Mutating a nanobody against a Chitinophaga saposin B-type domain-containing protein

The target is a saposin B-type domain-containing protein from Chitinophaga, possibly just one domain of it: MEITFHILLHLKTMDGHENFGKFCMGHDREAAESIFHQLKGNSNVTDQCGLCLEFIEMHDNLPYNIRLMSCTLDQLAENVKIITKETFKRFAV

The starting binder is a nanobody, numbered sequentially along its chain like the target: DVQLQESGGGLVQAGGSLRLSCAASGSISPNSERGWWRQAPGKEREFVARIIRQVFIELADSVKGRFTISIDSAENTLALQMNRLKPEDTAVYYCFANDGRAYWGQGTQVTVSS

Backbone model:
């Protein structure tokens, strides 16, 4: 069984949410979760979520566990910076 | 222990409509992902639609504008309204739920004749 972690970026459209970006976070749960916990936004996605991040655990290419977070456009820019910086730090270490 | 049971499948002419339902036996978290996947003969199972807490809805490109996913007020019943059906929608449709553990239904056949 292969377990992988991803962060997906979604934008709300007339037809529901559309994925417009995907970060492959690898196989290490603690590393992937640590990065997601640093991201800025609101984990209580209860209203019209225009911009959403999805943290997803996949088992053999089927979804197993999902968490959502909403954020502003400015927060998205910071989150992409966080994801990129932390990912390269962890692989270099 | 949760079991999912699909209903509402059948034979319909192209351009017609069907409504699939998925009842859950047992307790599923209202924060769970619920959805539909389908498998045509000789093909791999493919994503159709999903809904999370009625605030996040995603549809496959091939069904956008034709299919609608919803959860009934009881939150144990998932629905898929399928309009303007095409022969390429012919497949076994599987109900899916994930609340930290994945559950699958046994499938219901949808056949769209030209």
């Amino acid at each position: 069984m292969e377990i992988t972690f991803h962060i997906l970026l979604h934008l709300k459209t007339m037809d529901g949410h559309e994925n417009f970006g995907k970060f492959c976070m690898g196989h290490d749960r603690e590393a992937a979760e640590s990065i997601f916990h640093q991201l800025k936004g609101n984990s209580n996605v209860t209203d019209q979520c225009g911009l959403c991040l999805e943290f997803i655990e996949m088992h053999d290419n089927l979804p197993y566990n999902i968490r959502l977070m909403s954020c502003t456009l400015d927060q998205l820019a910071e989150n992409v910076k966080i994801i990129t910086k932390e990912t390269f730090k962890r692989f270099a270490v | 222990d949760v079991q999912l049971q699909e209903s509402g499948g059948g034979l319909v002419q192209a351009g017609g409509s069907l409504r699939l339902s998925c009842a859950a036996s047992g307790s599923i978290s209202p924060n769970s992902e619920r959805g539909w996947w389908r498998q045509a003969p000789g093909k791999e199972r493919e994503f159709v639609a999903r809904i999370i807490r009625q605030v996040f809805i995603e549809l496959a490109d091939s069904v956008k504008g034709r299919f609608t996913i919803s959860i009934d007020s009881a939150e144990n019943t998932l629905a898929l309204q399928m309009n303007r059906l095409k022969p390429e929608d012919t497949a076994v449709y599987y109900c899916f739920a994930n609340d930290g553990r994945a559950y699958w239904g046994q499938g219901t056949q949808v056949t769209v004749s030209s």

Every structure and every effect on binding described here is a computer prediction, not a measurement.

What does E33P do in the binder's CDR1 loop? Predicted affinity rises, and this variant becomes the current lead. Pro33 rests against the target's Ile66 as Glu33 did, but an uncharged ring probably suits that hydrophobic neighbour better. Elsewhere, the binder's Phe96 reaches Ile66, its Asn98 gains a hydrogen bond to the target's Asn65, and its Arg45 replaces Trp37 against the target's Leu62.

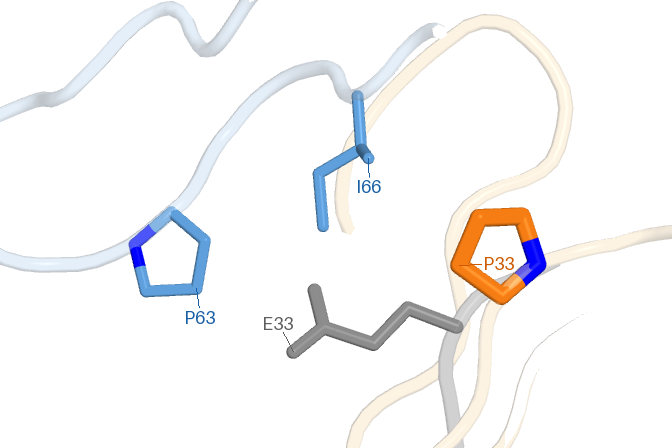
E33P beside the target's Pro63 and Ile66, with the old side chain gray, the new one orange and target residues blue. Here and below, any dashes link polar atoms that lie close in one sampled model; some don't hold up in repeat predictions, and the text doesn't count them.

With Pro33 in place, how does G100S in CDR3 fare? It comes out behind in the prediction. Gly100 only grazes the target's Asn65, and serine makes no lasting contact. So small a change in contacts explains little, though the loop may need glycine's backbone freedom.

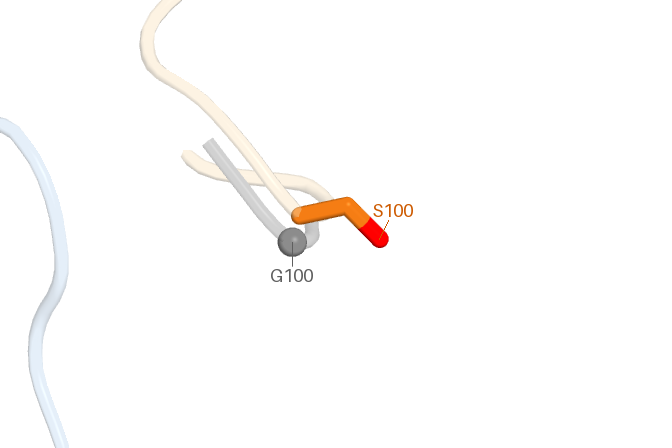
G100S, with no target residue near enough to be drawn.

What happens with V55L in CDR2? Computed binding goes down. Val55 lies against the target's loop residues Val45, Thr46 and Asp47, whereas leucine misses Val45. The binder's Phe56 also loses the target's Leu68, and its Arg101 loses the target's Tyr64. The longer side chain seems to fit this loop less neatly.

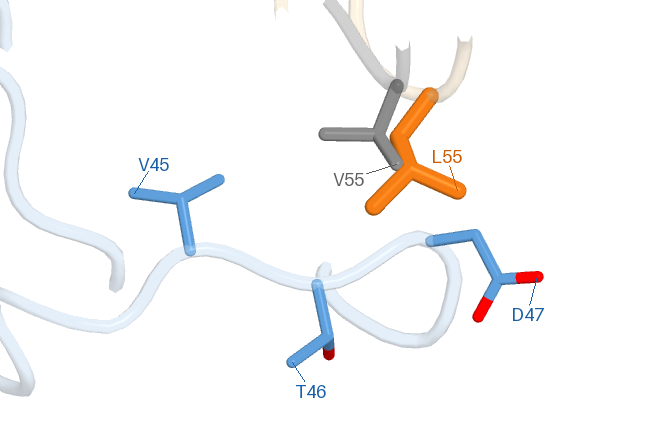
V55L with the target's Val45, Thr46 and Asp47.

How does the prediction respond to N98R in CDR3? Affinity is predicted to fall sharply. Arginine keeps Asn98's contact and hydrogen bond with the target's Asn65, but not its bond to the backbone of Ile66. The binder's Phe56, Phe96 and Arg101 also lose the target's Cys52, Ile66 and Tyr64, respectively. Arginine is probably too long for a position so close to the target's strand.

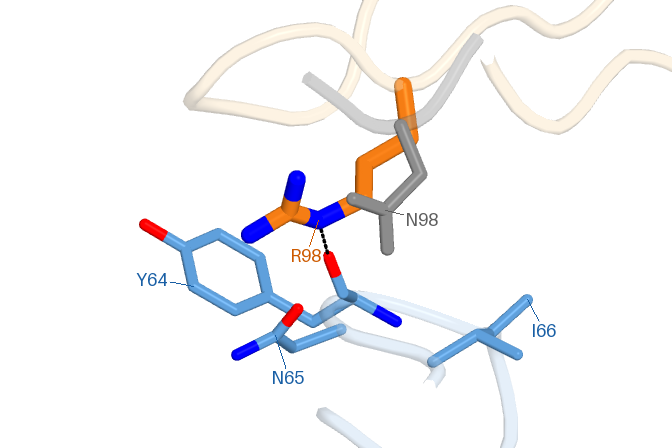
N98R with the target's Tyr64, Asn65 and Ile66.

What is the effect of I52K in CDR2? It is predicted to be highly damaging. Ile52 makes a hydrophobic contact with the target's Leu68, and with lysine the complex can no longer be modelled reliably. No new contacts can be read, but burying a charge against leucine is a plausible cost.

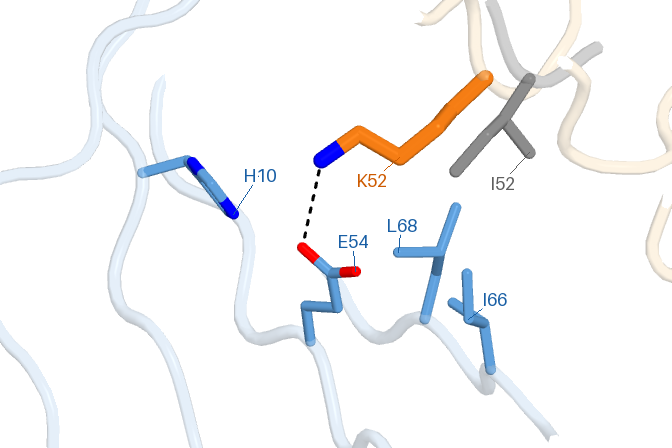
I52K with the target's His10, Glu54, Ile66 and Leu68.

Back in CDR3, what comes of G100P? Predicted affinity falls. Proline brushes the target's Asn65 just as glycine does, but the binder's nearby Asn98 loses its hydrogen bond to that residue. Since serine also trails, position 100 may serve mainly to let the loop take a shape that comes easily to glycine.

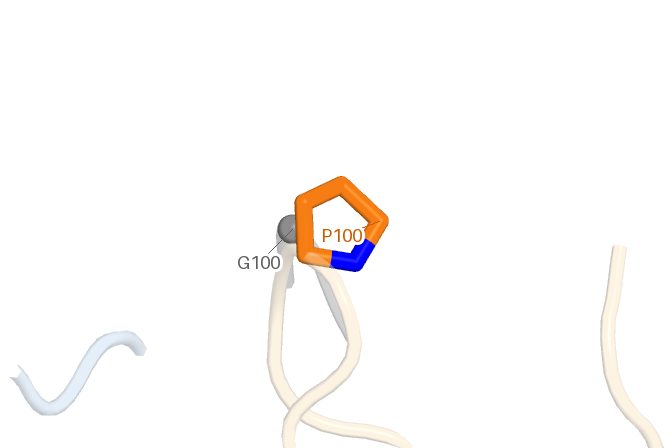
G100P, with no target residue in drawing range.

How does A102G, also in CDR3, compare with the current lead? It falls behind in the prediction. Ala102 forms a backbone-to-backbone hydrogen bond with the target's Tyr64 and also nestles against that residue. Glycine keeps the bond but loses the close packing, suggesting that even a methyl group contributes here.

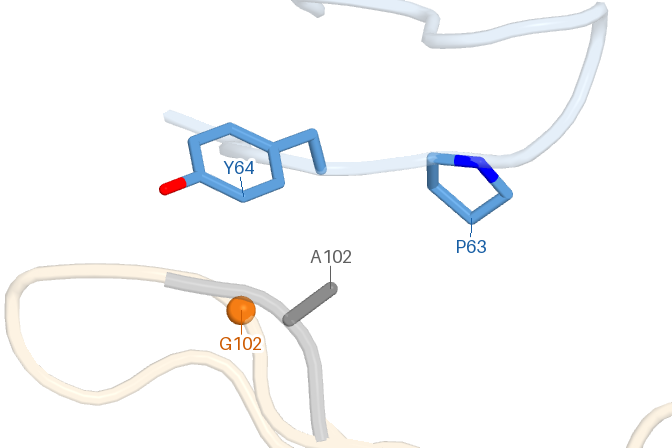
A102G with the target's Pro63 and Tyr64.

What follows from F96D in CDR3? Computed binding drops. Phe96 covers the target's Pro63 and Ile66, while aspartate only skims Pro63. The binder's Trp37 regains the target's Leu62, but its Asn98 loses its hold on the target's Asn65 and the Ile66 backbone. A short, charged side chain is probably a poor cover for this nonpolar patch.

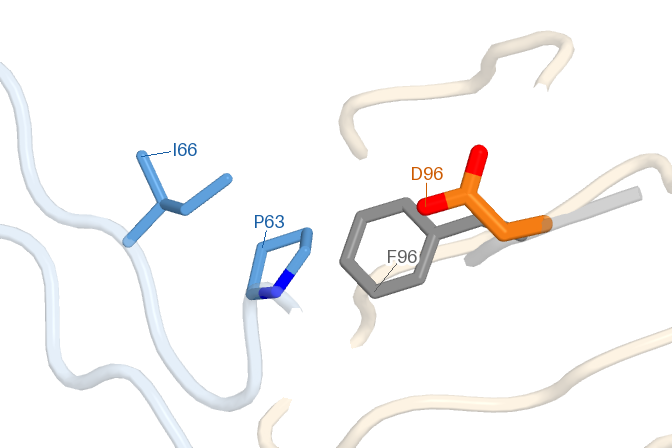
F96D with the target's Pro63 and Ile66.

What does R50Y do in CDR2? The variant comes out far behind in the prediction. Arg50 forms a salt bridge with the target's Glu54, and the tyrosine version yields no trustworthy bound arrangement. Tyrosine cannot balance the glutamate's charge, which is a likely reason, though the shape of its ring could matter too.

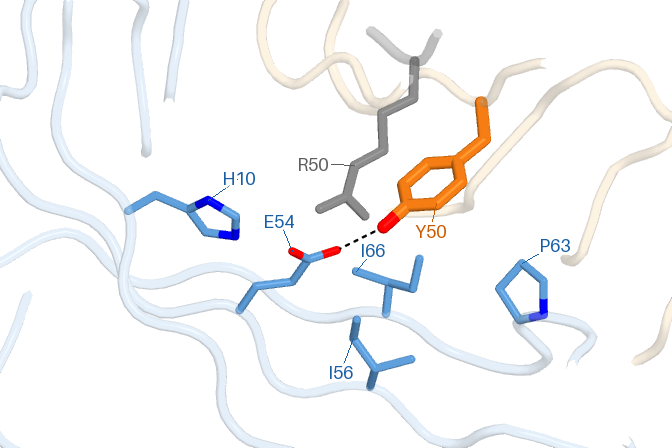
R50Y with the target's His10, Glu54, Ile56, Pro63 and Ile66.

Returning to CDR3, how does A102K turn out? Predicted affinity falls steeply. Alanine lies against the target's Tyr64 and bonds to its backbone, but with lysine the binder's placement becomes too uncertain to describe. Together with the glycine result, this suggests a snug site that rewards a small side chain and cannot take a long, charged one.

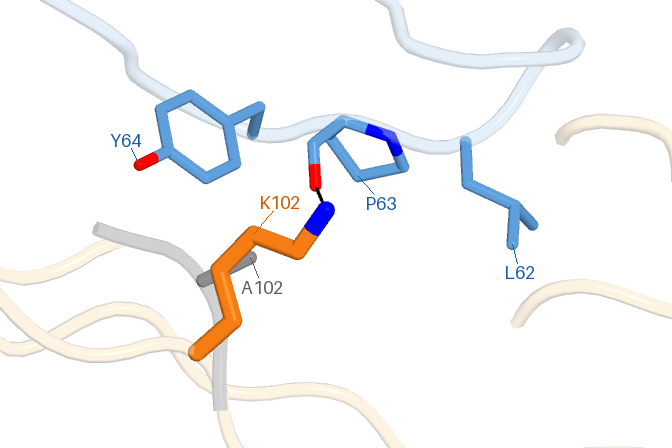
A102K with the target's Leu62, Pro63 and Tyr64.

And N98W, in the same loop? It is predicted to be severely damaging. Tryptophan leans on the target's Tyr64 and Asn65 but gives up asparagine's hydrogen bonds to Asn65 and the Ile66 backbone. The binder's Phe96 loses Ile66, its Arg101 loses Tyr64, and its Ala102 loses the backbone bond to Tyr64. As with arginine, extra bulk appears to push CDR3 out of position.

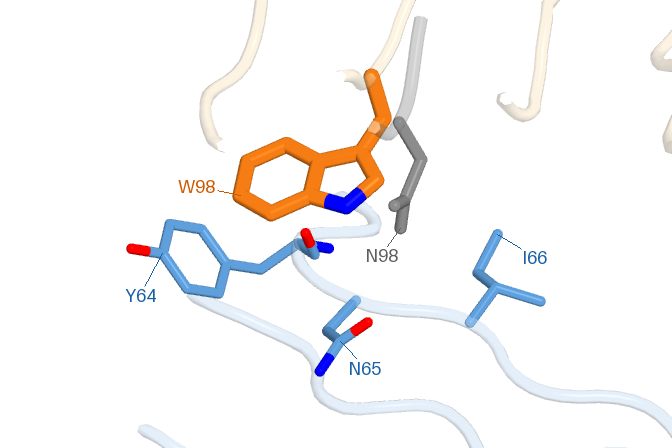
N98W with the target's Tyr64, Asn65 and Ile66.

What happens with E58Q in CDR2? Computed binding goes up, making E33P/E58Q the current lead. Glu58 has only glancing contact with the target's His10, His17 and Asn19, whereas Gln58 hydrogen-bonds to His10 and to the backbone of His17. The amide has much the same reach but can donate hydrogen bonds as well as accept them, which may explain the gain. Shedding a negative charge near the target's Glu18 could also help.

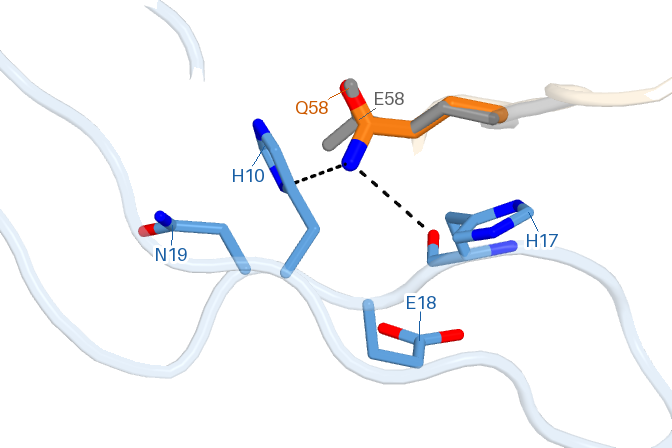
E58Q with the target's His10, His17, Glu18 and Asn19.

On this new lead, how does Q54E in CDR2 fare? It comes out behind in the prediction. Neither glutamine nor glutamate at binder position 54 stays in contact with the target, so direct contacts do not explain the result. Farther away, the binder's Asn98 loses a hydrogen bond to the backbone of the target's Tyr64. Repulsion from the target's acidic residues is possible but unproven.

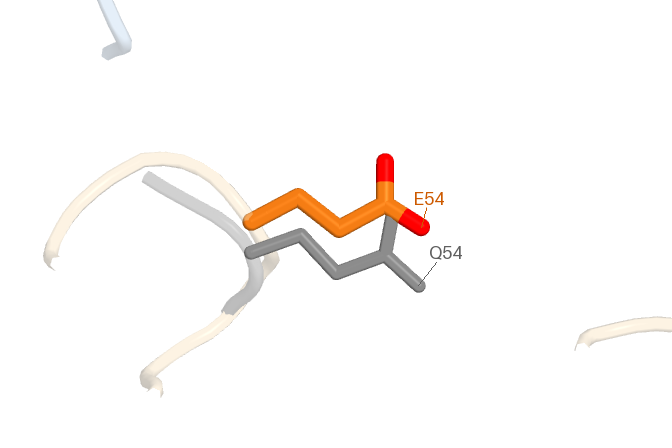
The binder's Q54E, with no target residue close enough to show.

What does A102G do now that the current lead carries Gln58? Computed binding goes down by a wide margin, more than it did earlier. Again glycine keeps the backbone hydrogen bond with the target's Tyr64 and loses alanine's packing against it. The repeat supports a role for the methyl group, although the contacts do not reveal why the penalty is larger.

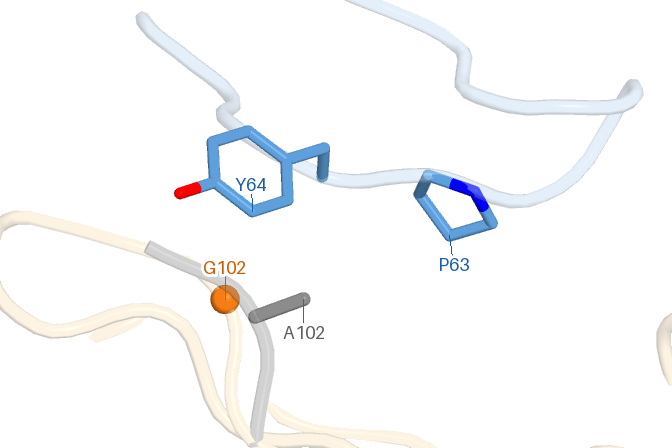
A102G in the Gln58 background, with the target's Pro63 and Tyr64.

How does V55G in CDR2 compare? Predicted affinity falls. In the current lead, Val55 sits against the target's Thr46 and Asp47, while glycine merely grazes Lys12, His17 and Asp47. The binder's Arg53 and Asn98 pick up contacts with the target's Asp47 and Ile66, respectively. However, the binder's Phe56 loses the target's Leu68, and Asn98 loses its hydrogen bonds to the target's Asn65 and the Tyr64 backbone. With leucine also behind, valine's intermediate size looks the best fit of those tried.

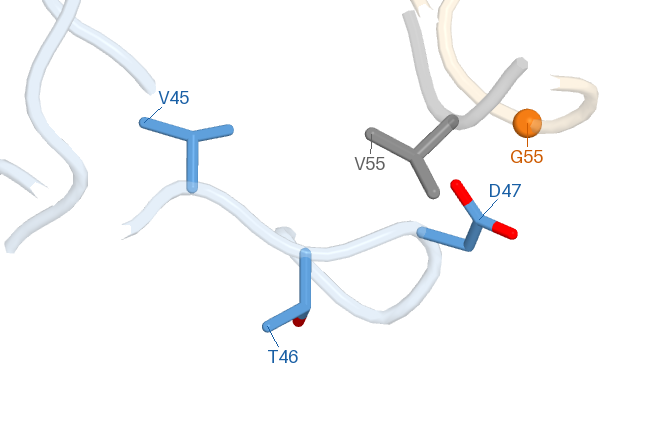
V55G with the target's Val45, Thr46 and Asp47.

What is the effect of Q58T in CDR2? It is predicted to be very damaging. Gln58's hydrogen bonds to the target's His10 and the His17 backbone disappear, leaving threonine in faint contact with His17. The binder's Asn98 also loses its bond to the backbone of the target's Tyr64. Threonine is polar but probably too short, so this position seems to need both the reach that glutamate has and the amide that it lacks.

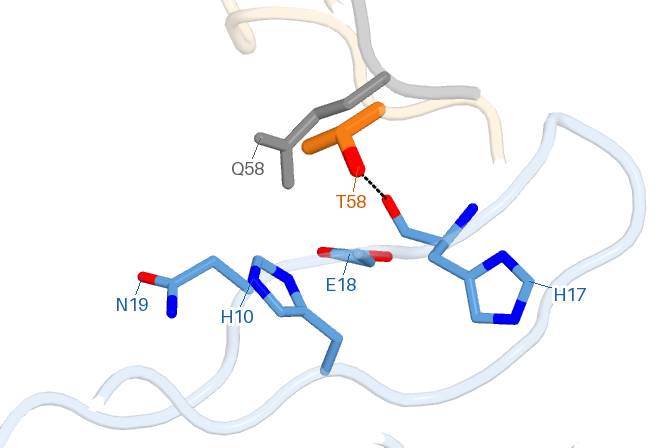
Q58T with the target's His10, His17, Glu18 and Asn19.

The best design overall is E33P/E58Q, which comes out far ahead of the start in the prediction, with an interface modelled at moderate confidence: DVQLQESGGGLVQAGGSLRLSCAASGSISPNSPRGWWRQAPGKEREFVARIIRQVFIQLADSVKGRFTISIDSAENTLALQMNRLKPEDTAVYYCFANDGRAYWGQGTQVTVSS

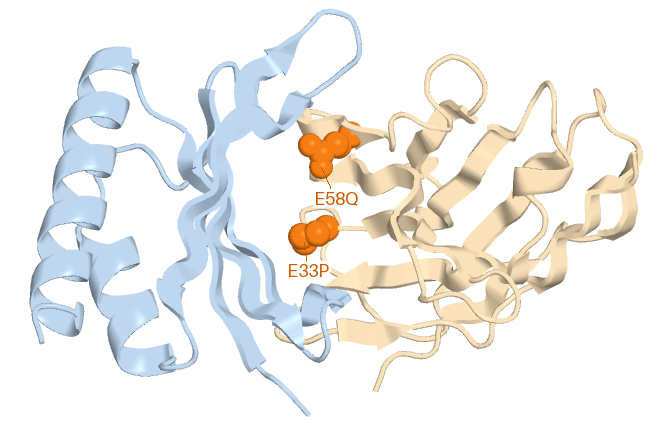
The whole final complex, with the target pale blue, the binder pale orange and the side chains changed by E33P/E58Q as orange spheres.

Along the target's strand from Leu62 to Leu68, the predictions favor nonpolar cover combined with backbone hydrogen bonds. On the binder, that means proline at 33 against Ile66, a hydrophobic residue at 52 against Leu68, and a large nonpolar side chain at 96 over Pro63 and Ile66. CDR3 does best with compact residues: asparagine at 98 to bond with Asn65 and the neighbouring backbone, glycine at 100 for the loop's shape, and alanine at 102 against Tyr64.

Across the rest of the site, the predictions favor the binder's Arg50 opposite the target's Glu54, its Val55 against the target's Thr46 and Asp47, and its Gln58 reaching the target's His10 and the His17 backbone. Other modelled contacts were never tested by mutation. These include the binder's Phe56 against the target's His10, His17 and Leu68, its Ile57 paired with the His17 backbone, its Lys64 in a salt bridge with the target's Glu18, and its Trp104 against the target's Leu62 and Pro63.

The predictions argue against charge at binder positions 33, 52 and 96, and against glutamate at 54 or 58. They also disfavor long or bulky side chains at 98 and 102, replacing Arg50 with tyrosine or Gly100 with serine or proline, lengthening Val55, and trimming the side chains at 55, 58 or 102.